The target was the SCP2 sterol-binding domain-containing protein from Clostridia bacterium.

Target sequence: MSQEAIKQLEKRLDPQKTSGINGVYQFELTGDDCKQFFVSFIDGKASFGEGINEDADITLTVSTDNFAQILEGKLNPNLAFITGKLKIKGDMQLALKLQAILG

Starting minibinder sequence: DNLFERLTRKVVRLVKKIEKGDSVESLRRDAKEIVRILRKNGLDEQALNVMDYLIDVLEDKYKKNGADSEEQEEGLKIFREIKEEVKEDAKAAQ

Co-folded model of the target and the binder:
């Protein structure tokens, strides 16, 4: 169930930081408790869905533990990407918004 | 902290160049700069990881094109050589 991960991210999102973002971010959390959810941004306003959105613009793959560490501020999302702890496929323009979404 | 955002922008720019089909020399130049910055900051393992990611991007691009070409083979060869150079330099520095 992805509800806990959705709540964690929703709690951290700052509408001022995500202003102007348009796109669908698919999250694939790996590990013992694999979770799949997506966040749709329309002019910075987020809405969440469970499971896989086949029309996602970008897919972020990360372990549940690393995802939690990112949202807790213990792991920089750009560093996670550079070190391979956060894998990215799709529209790389949307990858430039990692700090705004996850930081 | 600005380091990782700066590196992310460079990696994203390079991925876009790969997707556009920019010249192999342009790709090589950008990849070497990313590696240089990472290595200058003591991030040799991260430089290897970035090169693995970029090689995957190249392979995915070339797979979508369907046909193997001389430019595709040169691009993969160059990125694999950069990765091997990072490995050898990291060993020599230890």
């Amino acid at each position: 169930m992805s509800q806990e991960a959705i709540k964690q991210l929703e709690k951290r999102l700052d509408p001022q930081k995500t202003s102007g973002i348009n796109g669908v971010y698919q999250f694939e959390l790996t590990g013992d408790d694999c979770k799949q959810f997506f966040v749709s941004f329309i002019d910075g306003k987020a809405s969440f869905g469970e499971g896989i959105n086949e029309d996602a613009d970008i897919t972020l793959t990360v372990s549940t533990d690393n995802f939690a560490q990112i949202l807790e501020g213990k792991l920089n999302p750009n560093l996670a990407f550079i070190t391979g702890k956060l894998k990215i496929k799709g529209d790389m323009q949307l990858a430039l918004k990692l700090q705004a979404i996850l930081g | 902290d600005n380091l990782f955002e700066r590196l992310t922008r460079k990696v994203v720019r390079l991925v876009k160049k790969i997707e556009k089909g920019d010249s192999v020399e342009s790709l090589r130049r950008d990849a070497k700069e990313i590696v240089r910055i990472l290595r200058k900051n003591g991030l040799d393992e991260q430089a290897l990881n970035v090169m693995d990611y970029l090689i995957d991007v190249l392979e995915d691009k070339y797979k979508k094109n369907g046909a193997d070409s001389e430019e595709q083979e040169e691009g993969l060869k160059i990125f694999r050589e950069i990765k091997e150079e990072v490995k050898e330099d990291a060993k020599a520095a230890q």

Every structure and effect described here came from computational prediction of the interface, and none was measured.

## Variant 1: positions 8 and 12

The first variant changed the binder's first helix, with T to H at position 8 and V to Y at position 12. T8 had hydrogen-bonded to target N78 and touched F81, while V12 lay against target M92 and L96. For predicted binding, the pair was highly detrimental. No reliable complex emerged, perhaps because one or both rings did not fit, and the starting design remained the parent.

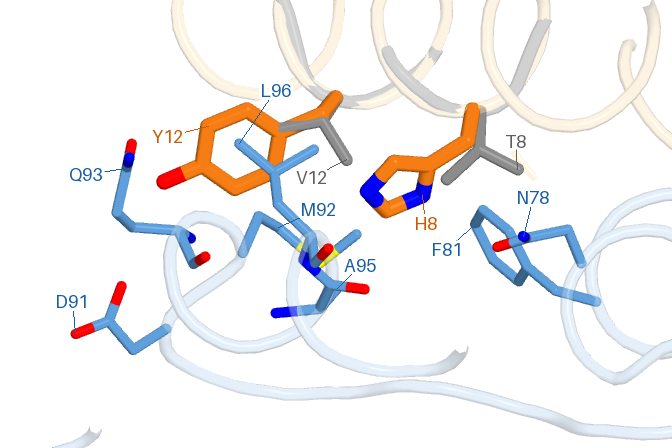
T to H at position 8 and V to Y at position 12, overlaid on the parent's pose, with old side chains gray, new ones orange and target residues, including N78, F81, M92 and L96, blue. Here and below, any dashes link polar atoms that lie close in one sampled model; the description keeps to bonds found in a majority of the models.

## Variant 2: positions 16 and 53

K to V at position 16 was paired with Y to F at position 53. K16 had hydrogen-bonded to target Q93, and Y53, in helix 3, had rested on target F81. Placed in the parent, these mutations shifted predicted binding favorably, and both were carried forward. V16 only grazed target Q93, while F53 reached target M92 as well as F81. Shedding polar groups beside a hydrophobic patch may have helped, although neither mutation was isolated.

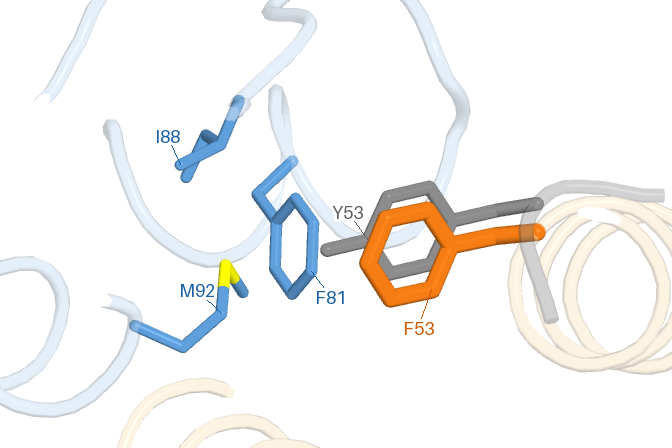
Y to F at position 53, with target F81, I88 and M92.

## Variant 3: positions 11 and 60

V to F at position 11 and D to Y at position 60 replaced residues that had, respectively, contacted target F81 and brushed target K89. Predicted affinity fell sharply. The binder could not be placed with confidence, so crowding by the new rings remained a conjecture.

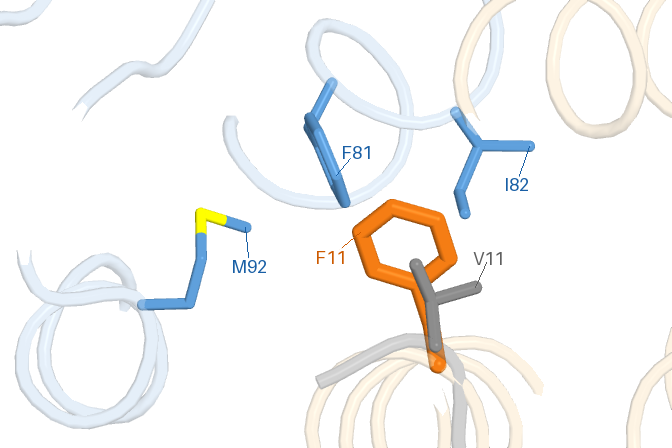
V to F at position 11, overlaid on the parent's pose, with target F81, I82 and M92.

## Variant 4: position 4

F to V at position 4 removed a helix 1 ring that had lain across target N78, L79 and I82. For modelled binding, this was detrimental. V4 still met target N78 and L79 but no longer I82, and binder T8 lost its hydrogen bond, suggesting that the ring helped seat this end of the helix.

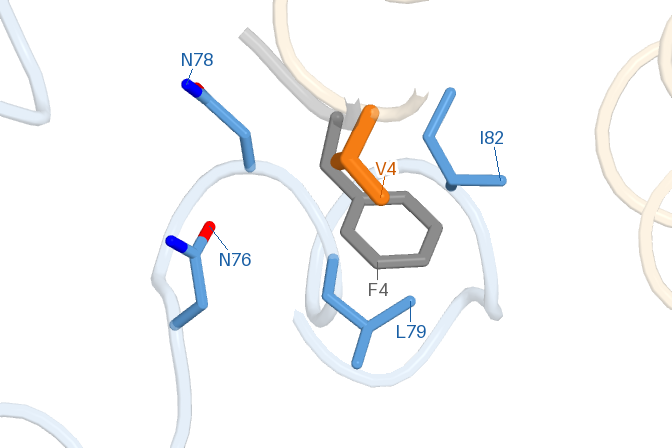
F to V at position 4, with target N76, N78, L79 and I82.

## Variant 5: position 38

L to V at position 38 shortened a helix 2 residue in marginal contact with target I82. In the parent, it left predicted binding about where it was, and it was not kept. V38 made no persistent target contact, so the leucine's light touch had probably contributed little.

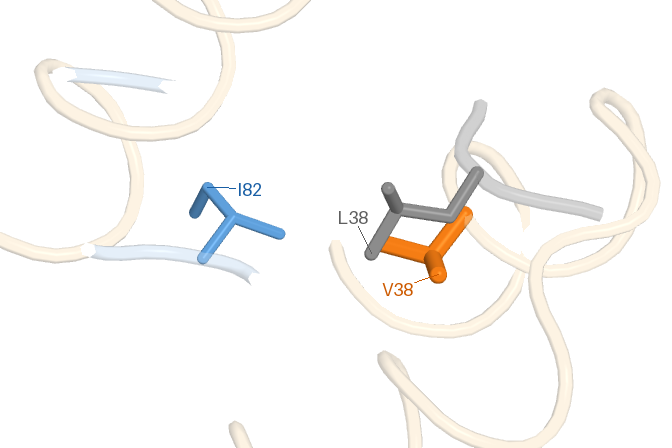
L to V at position 38, with target I82.

## Variant 6: position 53

F to V at position 53 replaced the ring lying against target F81 and M92. Computed affinity improved greatly, and this variant became the parent. V53 sat against target T83 instead, while binder F4, E5 and V11 gained contacts with target N76, Q99 and I82, respectively. Although some contacts were lost, including binder R9 with target L96, the smaller side chain probably let helix 1 settle more favorably.

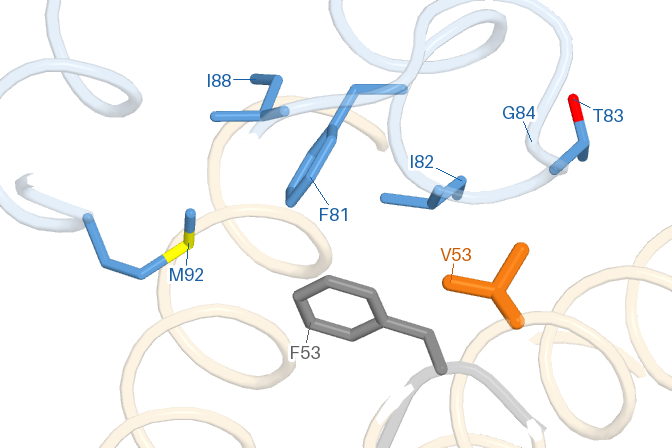
F to V at position 53, with target residues including F81, T83 and M92.

## Variant 7: position 40

K to E at position 40 reversed the charge of a helix 2 residue with no lasting target contact. For predicted binding, the mutation was essentially neutral, and it was not retained. E40 also stayed clear of the target, which probably explained the indifference.

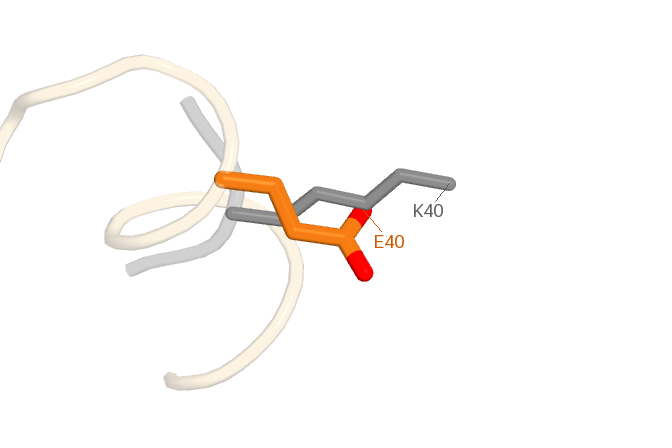
K to E at position 40, with no target residue near enough to draw.

## Variant 8: positions 1 and 11

D to S at position 1 accompanied V to M at position 11. D1 had no regular partner on the target, whereas V11 contacted target F81 and I82. Introduced into the parent, the pair shifted modelled binding favorably, and both were kept. S1 brushed target N76, M11 preserved the valine's contacts, and binder V16 now met target M92. Flexible methionine may have fitted the hydrophobic surface better, but its contribution could not be separated from the serine's.

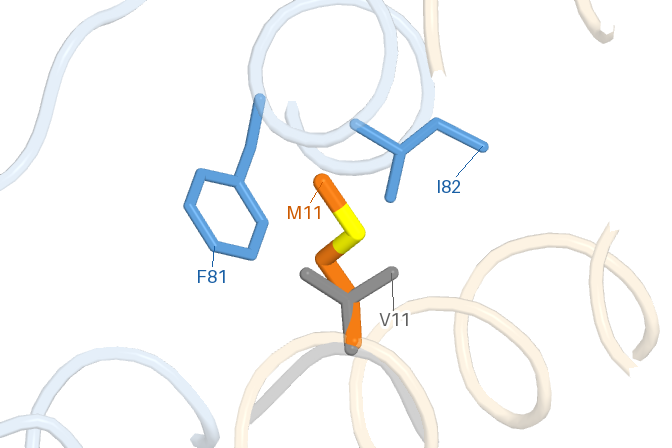
V to M at position 11, with target F81 and I82.

## Variant 9: position 46

Q to P at position 46 altered a helix 3 residue that had leaned on target T83. Predicted affinity was effectively unchanged, and the parent stood. P46 only skimmed target L79 and T83, suggesting that the glutamine's contact was dispensable.

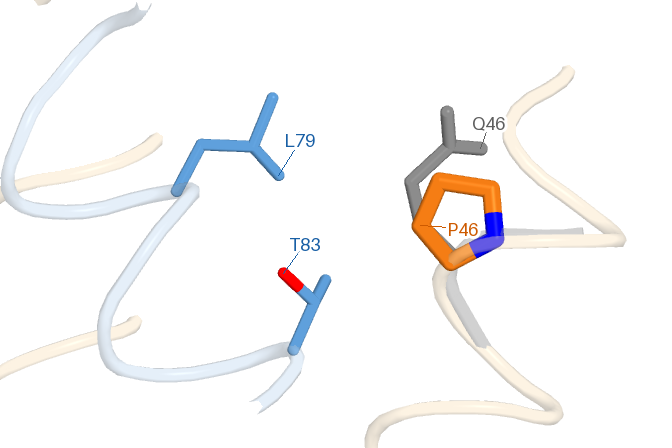
Q to P at position 46, with target L79 and T83.

## Variant 10: position 81

E to K at position 81 of the binder changed a helix 4 residue without sustained target contact. For computed binding, this was about neutral, and it was not adopted. The lysine likewise found no partner, presumably lying too far from the target for its charge to matter.

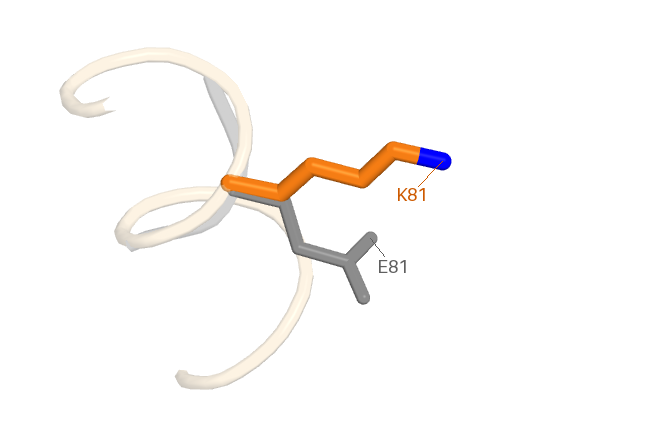
E to K at binder position 81, with no target residue close enough to show.

## Variant 11: positions 4 and 43

F to V at position 4 was combined with L to Y at position 43. F4 had covered target N76, N78 and L79, while the loop residue L43 had no stable target contact. Placed in the parent, the pair shifted predicted binding very unfavorably. Y43 did not engage the target, binder T8 lost its hydrogen bond, and binder E5 and L7 parted from target Q99 and I82. A salt bridge gained between binder D60 and target K89 apparently could not offset the loosening of helix 1.

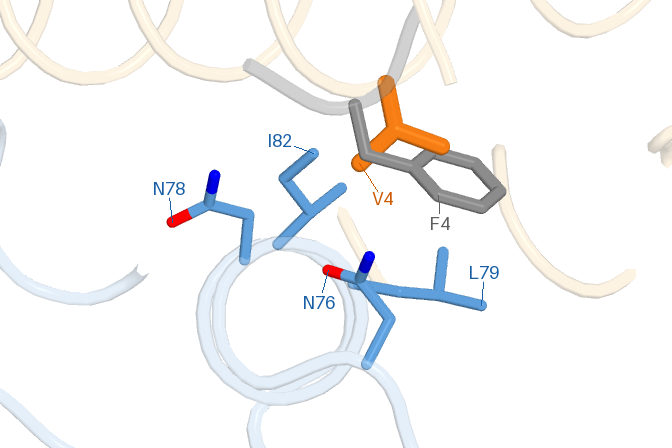
F to V at position 4, with target N76, N78, L79 and I82.

## Variant 12: positions 53 and 71

V to F at position 53 came with E to L at position 71. V53 had contacted target T83, and E71, in helix 4, lay outside the interface. Modelled affinity was greatly reduced. L71 remained uninvolved, while F53 returned to target F81, which binder V12 ceased to touch. The ring may therefore have competed with helix 1, although this variant alone could not apportion the loss.

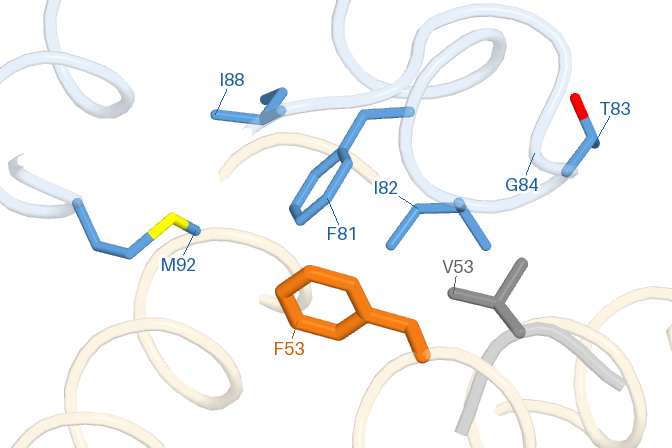
V to F at position 53, with target residues including F81, I82 and T83.

## Variant 13: position 4

F to V at position 4 was next made alone, removing the ring from target N76, N78 and L79. For predicted binding, it was strongly detrimental. V4 fell short of target N76, binder E5 left target Q99, and the hydrogen bond from binder T8 vanished again. Losing the ring thus sufficed for a large penalty without any change at position 43, probably by unseating the helix.

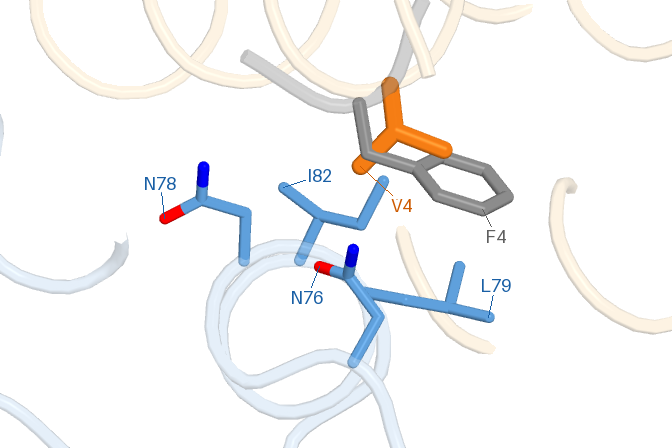
F to V at position 4, beside target N76, N78, L79 and I82.

## Variant 14: position 19

E to Q at position 19 neutralized a helix 1 residue with no consistent target contact. In the parent, it left expected binding much as it was, and it was not carried forward. Q19 also made no lasting contact, apparently lying beyond the helix's binding stretch.

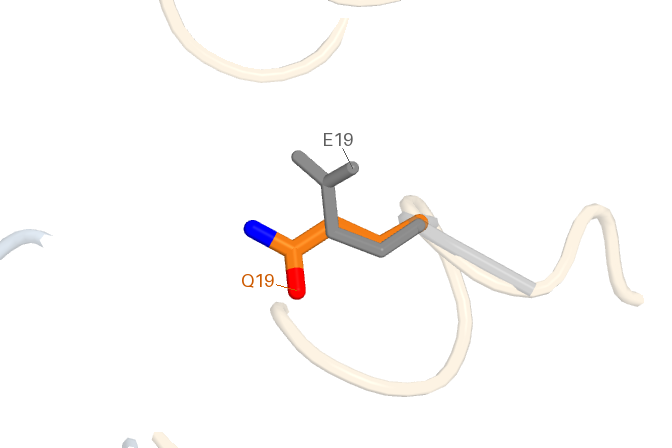
E to Q at position 19, with no target residue within drawing range.

## Variant 15: position 53

V to F at position 53, now alone, replaced the valine resting on target T83. Predicted affinity dropped steeply. F53 again took up target F81, binder V12 lost that contact, and binder T8 packed less closely against target N78. Binder N49 gained a hydrogen bond to the backbone of target T83, and binder D60 a salt bridge to target K89, but the disturbance of helix 1 seemed to outweigh both.

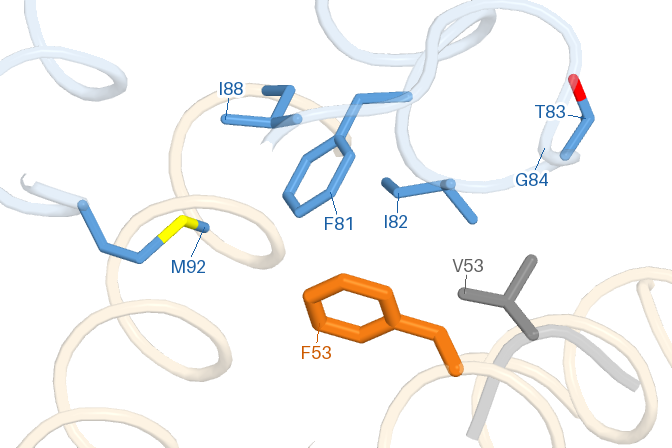
V to F at position 53, with target residues including F81, T83 and M92.

## Variant 16: positions 5 and 12

E to A at position 5 was joined by V to I at position 12. E5 had touched target Q99, and V12 had nestled among target F81, M92 and L96. For computed binding, the combination was detrimental. A5 merely grazed target N78, and although I12 kept the valine's partners, binder V15 lost target M92. Either the shorter residue at 5 or the added bulk at 12 could have been responsible.

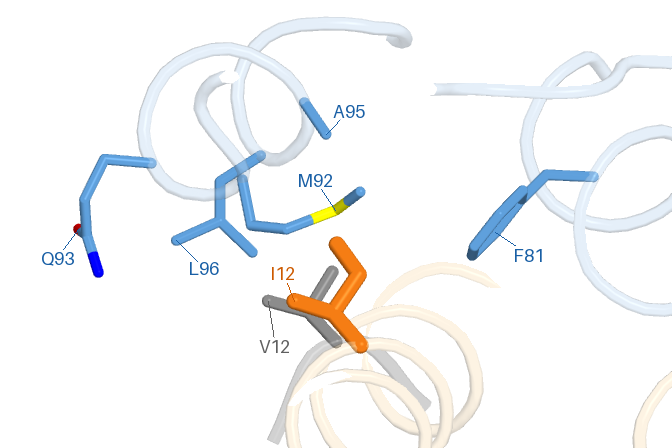
V to I at position 12, with target residues including F81, M92 and L96.

## Variant 17: positions 12 and 38

V to L at position 12 and L to F at position 38 enlarged the valine facing target F81, M92 and L96 and the leucine skirting target I82. Placed in the parent, they shifted predicted binding very unfavorably. L12 additionally reached target A95 and F38 pressed on target I82, but binder F4, E5 and L7 lost target N78, Q99 and I82, respectively. Extra bulk at either site may have levered the start of helix 1 away.

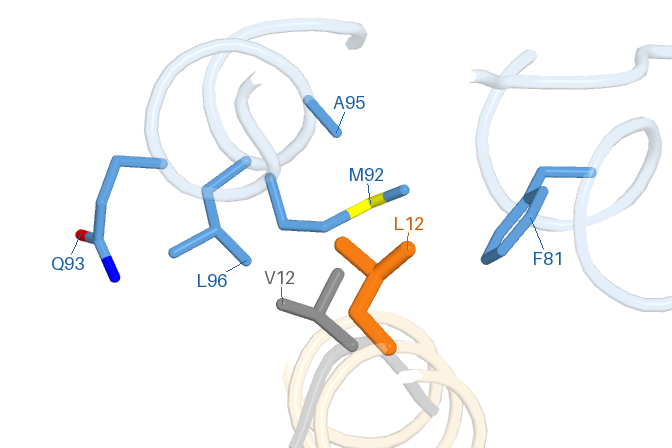
V to L at position 12, with target residues including F81, M92, A95 and L96.

## The resulting design

The best design was variant 8, predicted to bind far better than the starting minibinder. It carried D to S at position 1, V to M at position 11, K to V at position 16 and, by way of phenylalanine, Y to V at position 53.

Final sequence: SNLFERLTRKMVRLVVKIEKGDSVESLRRDAKEIVRILRKNGLDEQALNVMDVLIDVLEDKYKKNGADSEEQEEGLKIFREIKEEVKEDAKAAQ

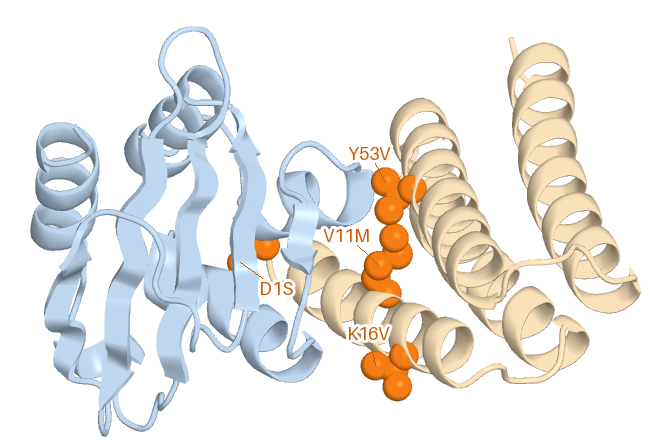
The whole final complex, with the target pale blue, the binder pale orange and side chains that differ from the start as orange spheres.

The predictions favored a binder that laid helix 1 along the target's largely hydrophobic surface of L79, F81, I82, M92 and L96. Binder position 4 did better with a large aromatic ring than with valine, and T8 supplied a hydrogen bond to target N78. Aliphatic or methionine side chains at binder positions 7, 11, 12, 15 and 16 completed this face. Helix 3 bordered target I82 and T83, and here compact valine at position 53 was strongly preferred to phenylalanine.

The predictions argued against enlarging binder V12 or placing rings at positions 8 and 11, although those mutations were only tested in pairs. Charge changes at binder positions 19, 40 and 81 offered no evident gain, and added polar contacts did not rescue variants in which helix 1 had lost part of its packing.